Tuning a nanobody against heptaprenyl diphosphate synthase

The target is component II of heptaprenyl diphosphate synthase from Eubacteriales, possibly just one domain of it. The site is mostly helical, mixing charged and hydrophobic side chains, and the binder is a 117-residue nanobody.

Target sequence: MLLSHYPEIEKELALIEEFIYKNVRSRNRLLNETVSEIVQSGGKRLRPAFVILASQFGKYNRKKVIPAAAAIEILHTATLVHDDIIDRTKFRRGRVTISEKFGVDMAVYVGDYLYTKAVLLLAGNVPEKRWVFLQKA

Starting nanobody: QVQLQESGGGLVQPGGSLRLSCAASGFTFSDYIMRWYRQAPGEEREFVAFISGQLGNTNYADSVKGRFTISRDNGKNTLYLQMNSLKPEDTAVYFCVADSYSEDDSWGQGTQVTVSS

Folding the sequences together gives this model.
Amino acid sequence: MLLSHYPEIEKELALIEEFIYKNVRSRNRLLNETVSEIVQSGGKRLRPAFVILASQFGKYNRKKVIPAAAAIEILHTATLVHDDIIDRTKFRRGRVTISEKFGVDMAVYVGDYLYTKAVLLLAGNVPEKRWVFLQKA
Amino acid sequence: QVQLQESGGGLVQPGGSLRLSCAASGFTFSDYIMRWYRQAPGEEREFVAFISGQLGNTNYADSVKGRFTISRDNGKNTLYLQMNSLKPEDTAVYFCVADSYSEDDSWGQGTQVTVSS
């Protein structure tokens, strides 16, 4: 997209980022700091996911698009955390991976935590028929 | 009921500074992206800046980048716009705007900023 400075798209992306934060934050200080760092370092898939999701509804429906885009990003992040364990990846997105920094057990817990949050978000905000579409994307 | 009240506008010479405030009530302020828009006479409303709710991410129109700073105090439910190096082109009514994923935009009444010799 050539609209990186266009304020309406950037605002919708910021809403997705805030929604992600709200849905993954934890009262546990260490977990909260860990997931906040991951969320802040990610997000390159948000713009393409937003465009794809917005196109699926005909008229833009923010109440459906924002939670769906957030869920996709959270799920993708969970997958990357788990893949980094399996592949023994030491660096991702210019940062030391969770498995390298905190060990495999913590990385498994973070990945599972994020996966669970993504599933709960989908169950609460997206009709079941659209879950199949989001999983394939 | 979302309520937004802007203040801090006034007359200032080119090169001067002003700080706008917007007092917010009737909603959970920290859940909302807050924005400043402005409208010069005979022109359409123009985006100035936004700041996200909890994360504090900011974005600026190119015309004000480097001169204006948006900020918020979630403890006081107040949005700010620090305007430095003001130019006659910045003359406009400035509006505070509240937005969230679940609600339509809410607009304040505006505060006049005039940059003139």
């Amino acid at each position: 997209m050539l609209l990186s400075h266009y304020p309406e798209i950037e605002k919708e992306l910021a809403l997705i980022e805030e929604f992600i934060y709200k849905n993954v934050r934890s009262r546990n200080r260490l977990l909260n700091e860990t997931v906040s760092e991951i969320v802040q370092s990610g997000g390159k898939r948000l713009r393409p996911a937003f465009v794809i999701l917005a196109s699926q509804f005909g008229k833009y429906n923010r109440k459906k698009v924002i939670p769906a885009a957030a869920a996709i990003e959270i799920l993708h992040t969970a997958t990357l955390v788990h893949d980094d364990i399996i592949d023994r990846t030491k660096f991702r997105r210019g940062r030391v991976t969770i498995s390298e920094k905190f060990g495999v057990d913590m990385a498994v817990y973070v990945g599972d935590y994020l996966y669970t949050k993504a599933v709960l978000l989908l169950a609460g905000n997206v009709p079941e028929k659209r879950w199949v579409f989001l999983q394939k994307a | 009921q979302v309520q937004l009240q802007e203040s801090g506008g006034g007359l200032v010479q080119p090169g001067g500074s002003l700080r706008l405030s917007c007092a917010a009530s009737g909603f959970t302020f920290s859940d909302y992206i807050m924005r400043w828009y402005r409208q010069a006479p005979g022109e359409e409303r123009e985006f100035v800046a936004f700041i996200s709710g909890q994360l504090g991410n900011t974005n600026y129109a190119d015309s004000v980048k480097g001169r204006f700073t948006i900020s918020r105090d979630n403890g006081k439910n107040t949005l700010y716009l620090q305007m430095n190096s003001l130019k006659p082109e910045d003359t406009a009514v400035y509006f505070c705007v509240a937005d969230s994923y679940s609600e339509d935009d809410s607009w304040g009444q505006g505060t006049q900023v005039t940059v003139s010799s």

Numbering runs sequentially along each chain rather than following an antibody scheme. Every structure and outcome here comes from computational prediction, not measurement. Each trial mutates the parent, meaning the best nanobody so far, and is compared with it.

1. What does Leu55Phe + Asn57Arg + Asp99Glu do? In CDR2, Leu55 lies against the target's Glu17, Glu18 and Tyr21, and Asn57 hydrogen-bonds to Glu17. In CDR3, Asp99 forms salt bridges with target Lys11 and Arg62. Result: predicted affinity is higher, and this becomes the parent. Phe55 gives up Glu18 but reaches target Val39 and Gln40. Arg57 pairs with Glu17 and hydrogen-bonds to the Gln40 backbone, while Glu99 keeps the salt bridges and adds target Leu15. Longer reach probably helps, though no mutation can be credited individually.

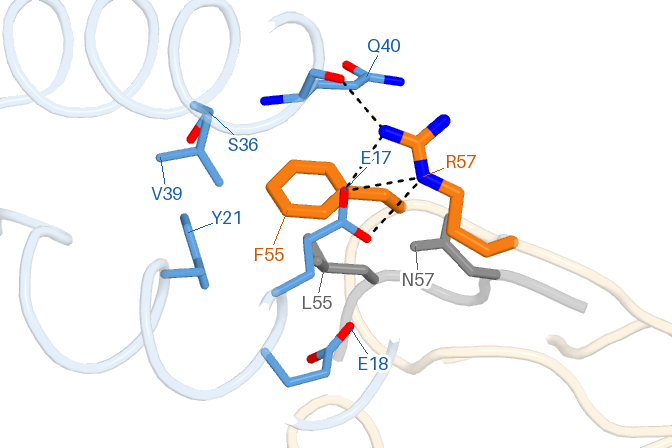
Leu55Phe and Asn57Arg near target Glu17, Tyr21, Val39 and Gln40, with old side chains gray, new ones orange and target residues blue. In every panel, a dashed line is a polar contact in that particular model; the text follows the consensus of the predictions, so the two can differ.

2. How does Ile33Val + Phe55Leu + Arg57Asn fare? Ile33, in CDR1, rests on target Ala14 and Leu15, while Phe55 and Arg57 both reach Glu17 and Gln40. Result: it falls far behind in the prediction, with no reliable binding pose. Undoing the CDR2 gains may contribute, but the starting design docks with Leu55 and Asn57, so that is an incomplete explanation.

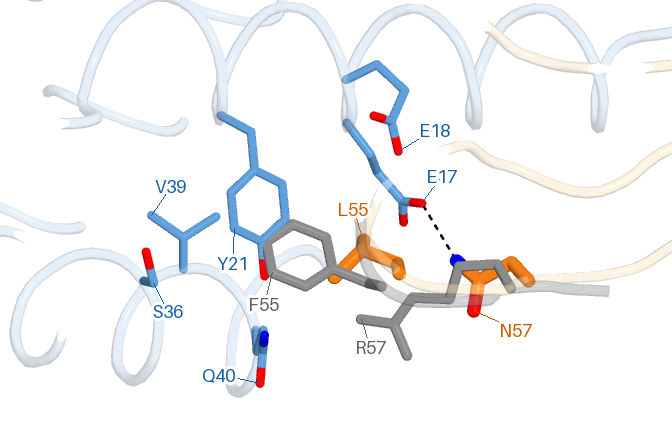
Phe55Leu and Arg57Asn beside target Glu17, Tyr21 and Gln40.

3. What about Asp31Ala + Ser52Asn + Gln54Arg? Asp31, in CDR1, touches target Lys22 and pairs with Arg25. In CDR2, Ser52 grazes target Ala14 and Glu18, and Gln54 contacts Glu18 and Tyr21. Result: the combination is predicted to be very harmful, and its placement is uncertain. Removing an acid and adding a base near a positive patch could be responsible.

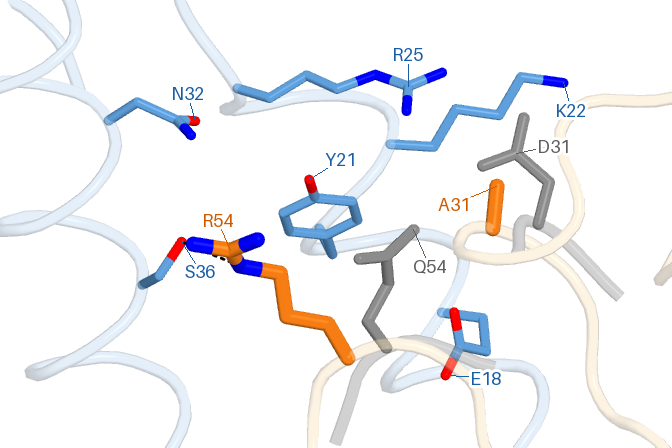
Gln54Arg and Asp31Ala near target Glu18, Tyr21, Lys22 and Arg25.

4. Where does Phe55Gln + Tyr101Arg + Ser102Arg lead? Phe55 covers target Tyr21 and Val39. In CDR3, Tyr101 nestles among target Phe19, Arg62, Lys63, Ile66 and Pro67, and Ser102 brushes Lys63. Result: it badly underperforms in silico, without a convincing pose. Both aromatic rings are gone, and the arginines would probably face like charges.

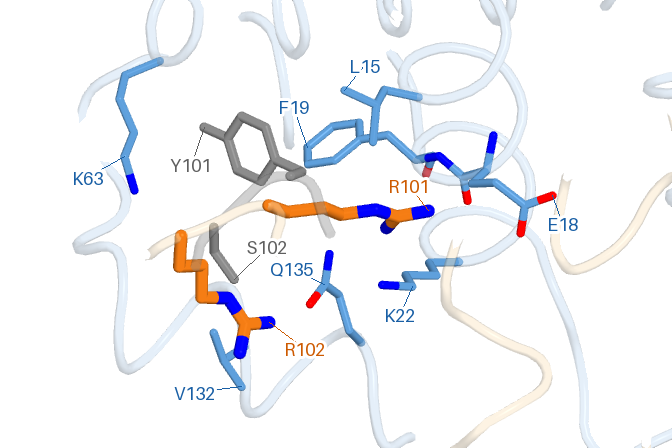
Tyr101Arg and Ser102Arg overlaid on the parent's pose, near target Phe19, Lys22 and Lys63.

5. How does CDR2 respond to Gln54Met + Phe55His + Arg57Tyr? Gln54 and Phe55 share target Tyr21, and Arg57 pairs with target Glu17. Result: predicted affinity is much lower, and no dependable complex emerges. Tyrosine cannot supply the salt bridge, and histidine is more polar than phenylalanine; either might matter.

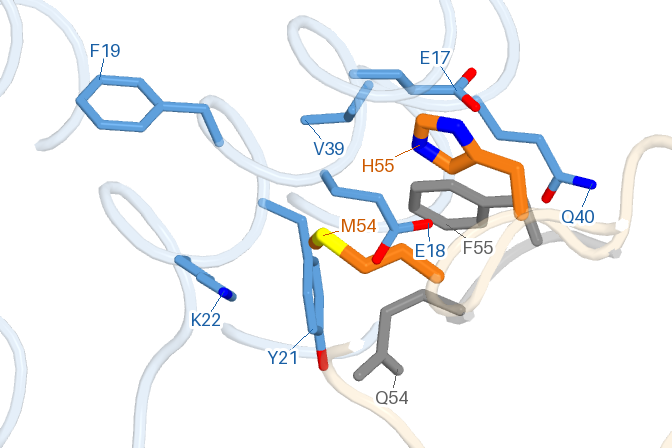
Phe55His and Gln54Met overlaid on the parent's pose, near target Glu17, Glu18 and Tyr21.

6. What comes of Ser30Glu + Phe50Tyr + Phe55Tyr? Ser30, in CDR1, skims target Glu18. Phe50, in CDR2, lies on target Glu10, Lys11 and Ala14, and Phe55 on Tyr21 and Val39. Result: the set is predicted to destabilize the complex greatly, leaving the pose unresolved. Glu30 may repel Glu18, or the added hydroxyls may fit poorly.

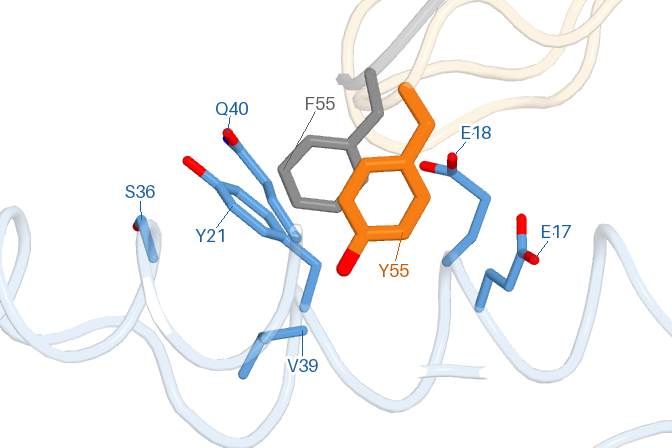
Phe55Tyr beside target Tyr21, Val39 and Gln40.

7. What does Ile33Val do alone? Ile33 sits against target Ala14 and Leu15. Result: the mutation is predicted to be harmless but no improvement, so the parent stays. Valine reaches the same residues, suggesting that isoleucine's extra carbon is dispensable.

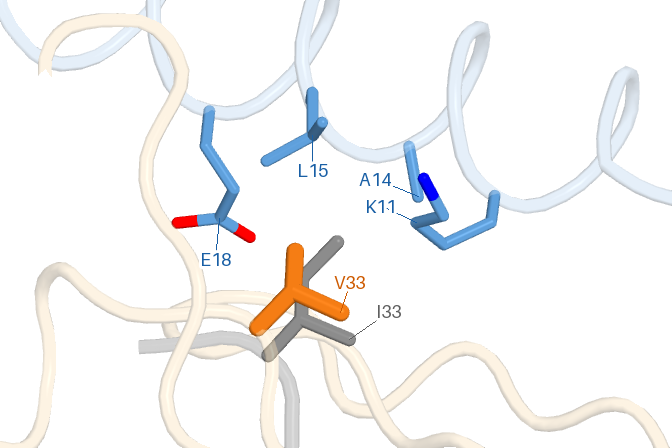
Ile33Val beside target Ala14 and Leu15.

8. How about Phe55Val + Glu99Pro + Tyr101Gly? Phe55 contacts target Tyr21 and Val39, Glu99 pairs with Lys11 and Arg62, and Tyr101 occupies the patch around Phe19. Result: the variant comes out far behind in the prediction and cannot be placed with confidence. Stripping both rings and a charge probably removes too much of the interface.

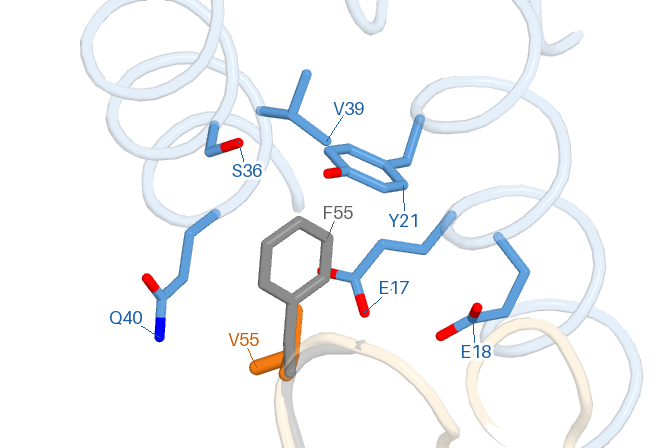
Phe55Val overlaid on the parent's pose, near target Tyr21, Val39 and Gln40.

9. What follows from Phe55Asn + Glu99Ala + Ser100Tyr? Phe55 spans target Glu17, Tyr21, Val39 and Gln40, Glu99 pairs with Lys11 and Arg62, and neighbouring Ser100 lightly meets Leu15 and Arg62. Result: predicted affinity is lower. Asn55 retains only Tyr21, and Ala99 forfeits the salt bridges. Tyr100 gains a hydrogen bond to target Lys22, apparently too little compensation.

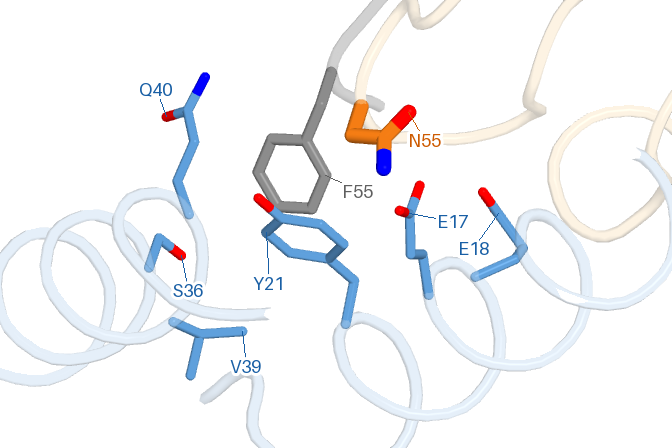
Phe55Asn near target Glu17, Tyr21, Val39 and Gln40.

10. What is the effect of Asp31Leu? Asp31 touches target Lys22 and forms a salt bridge with Arg25. Result: this mutation is predicted to be severely harmful, with no trustworthy pose. Leucine is similar in shape but larger and uncharged, so the basic patch likely prefers an acid. That would also fit trial 3.

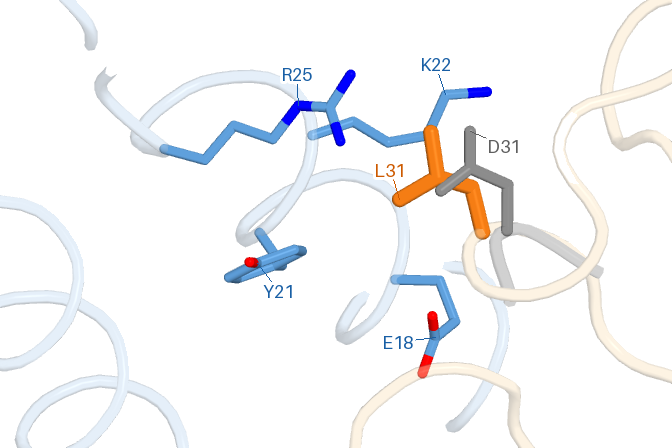
Asp31Leu beside target Lys22 and Arg25.

11. And Phe55Lys? The parent's ring lies against target Glu17, Tyr21, Val39 and Gln40. Result: lysine underperforms by a wide margin in silico, and the docking is uncertain. Although Glu17 offers an opposite charge, this surface seems to favor a broad hydrophobic side chain.

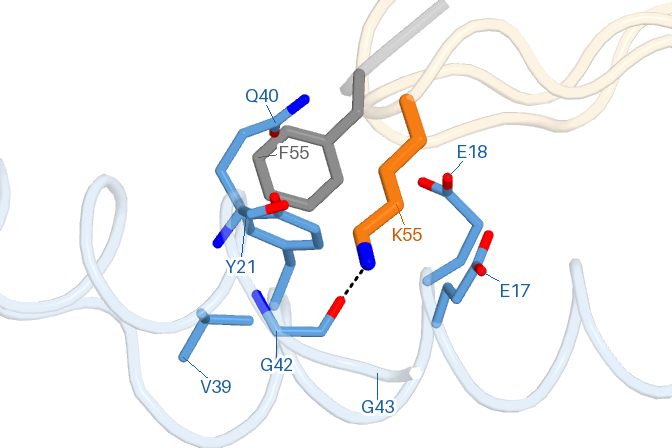
Phe55Lys near target Glu17, Tyr21, Val39 and Gln40.

12. What happens with Ser102Pro? Ser102 makes only glancing contact with target Lys63. Result: proline is predicted to stabilize the complex, and the variant becomes the parent. Pro102 has no persistent target contact, but the binder's Ser100 and Tyr101 backbone now hydrogen-bond to target Lys22, while binder Arg35 loses its salt bridge with target Glu8. Proline restricts the backbone and may hold CDR3 in a favorable shape.

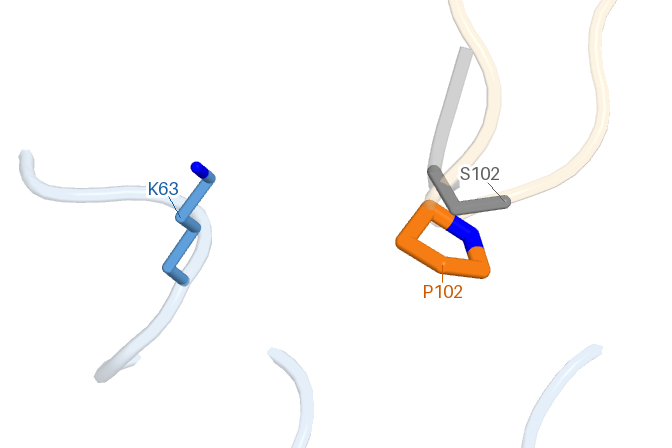
Ser102Pro near target Lys63.

13. How does Phe50His + Gly56Leu + Tyr101Trp compare? Phe50 covers target Glu10, Lys11 and Ala14, and Gly56 in CDR2 has no lasting contact. Tyr101 sits in the Phe19 patch, its backbone bonded to target Lys22. Result: it comes out behind in the prediction. His50 keeps only Glu10, and Leu56 finds no steady partner. Trp101 adds target Leu15 but loses Lys63 and the Lys22 bond. Those losses, or backbone strain from replacing glycine, could explain the drop.

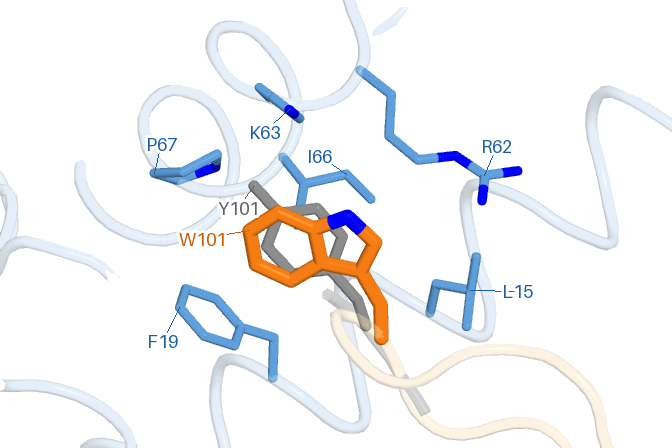
Tyr101Trp among target Leu15, Phe19, Arg62, Ile66 and Pro67.

14. What of Ile33Val + Phe50His + Tyr101Trp? Ile33 and Phe50 share target Ala14, and Tyr101 contacts the Phe19 patch and Lys22. Result: predicted affinity is essentially unchanged, and the parent is retained. Val33 and Trp101 preserve their predecessors' contacts, and His50 holds target Glu10 and Ala14. Either keeping Gly56 or adding Val33 could account for the difference from trial 13.

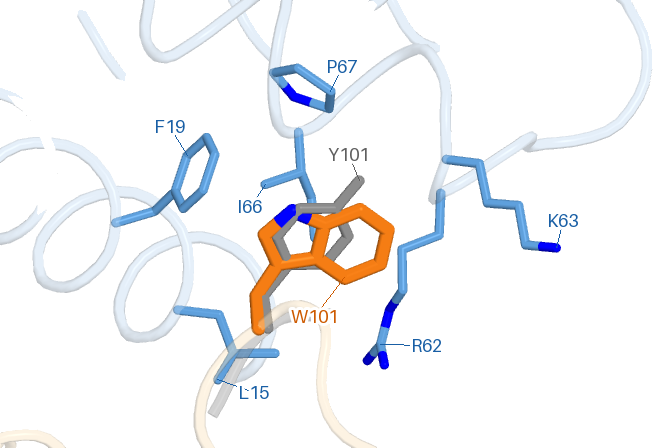
Tyr101Trp among target Phe19, Arg62, Lys63, Ile66 and Pro67.

15. How does Tyr101Trp behave by itself? Tyr101 touches target Phe19, Arg62, Lys63, Ile66 and Pro67, with a backbone bond to Lys22. Result: tryptophan underperforms in silico. It keeps all these contacts, so they do not explain the decline. The accompanying mutations in trial 14 apparently offset its cost.

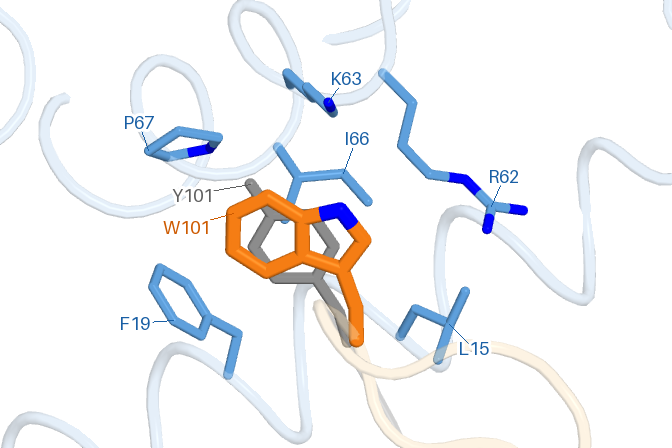
Tyr101Trp near target Phe19, Lys63 and Ile66.

16. What does Phe50Leu + Gln54Leu + Phe55Asn bring? Phe50 lies on target Glu10, Lys11 and Ala14, Gln54 on Glu18 and Tyr21, and Phe55 on Glu17, Tyr21, Val39 and Gln40. Result: predicted affinity is far lower. Leu50 loses Ala14, Leu54 trades packing on Glu18 for Gln40, and Asn55 makes only a hydrogen bond to Glu17. Thinner packing across CDR2 is the likely cause.

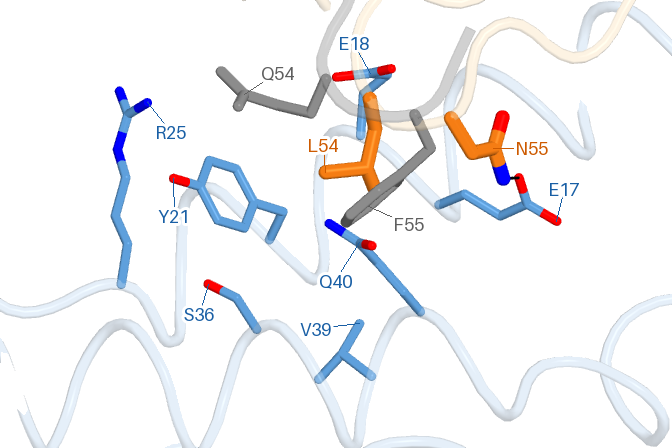
Gln54Leu and Phe55Asn near target Glu17, Glu18, Tyr21 and Gln40.

17. What does Ile33Val do with Pro102 present? Ile33 still rests on target Ala14 and Leu15. Result: it is again predicted to be harmless, without gain, and is not carried forward. Valine keeps both contacts, which probably suffices, although binder Ser52 slips off target Glu18.

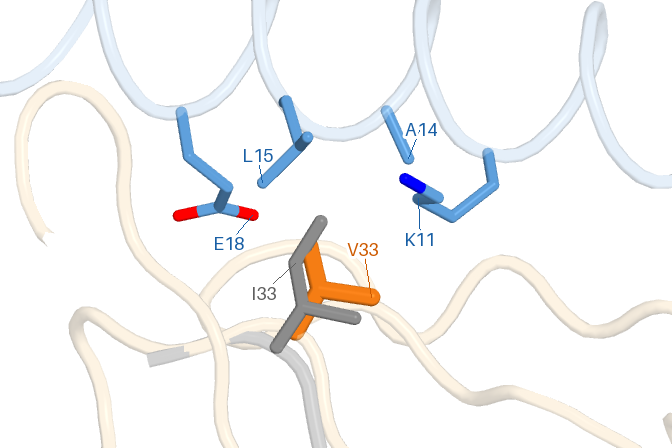
Ile33Val near target Ala14, Leu15 and Glu18.

The best design comes from trial 12 and carries Leu55Phe + Asn57Arg + Asp99Glu + Ser102Pro. It is far ahead of the start in the prediction, with a moderately confident interface.

Final nanobody: QVQLQESGGGLVQPGGSLRLSCAASGFTFSDYIMRWYRQAPGEEREFVAFISGQFGRTNYADSVKGRFTISRDNGKNTLYLQMNSLKPEDTAVYFCVAESYPEDDSWGQGTQVTVSS

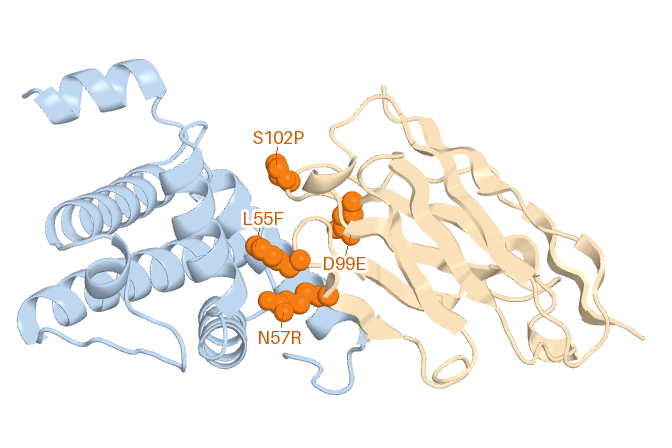
The final complex, with the target pale blue, the binder pale orange and the side chains that differ from the start as orange spheres.

The predictions favor a binder that combines aromatic packing with matched charges. The rings are Phe55 against target Tyr21 and Val39, Tyr101 against Phe19, Ile66 and Pro67, and, on weaker evidence, Phe50 over Glu10, Lys11 and Ala14. Binder Asp31 pairs with target Arg25, Arg57 with Glu17, and Glu99 with Lys11 and Arg62, though only Asp31 is tested alone. Binder position 33 accepts isoleucine or valine against target Ala14 and Leu15, and proline at 102 appears to help CDR3 engage target Lys22.

On the binder, the predictions argue against leucine at 31, lysine at 55 and tryptophan alone at 101. Every variant that replaces Phe55 falls behind, as does the one that brings arginines toward the target's Arg62 and Lys63, though most of these carry several mutations at once.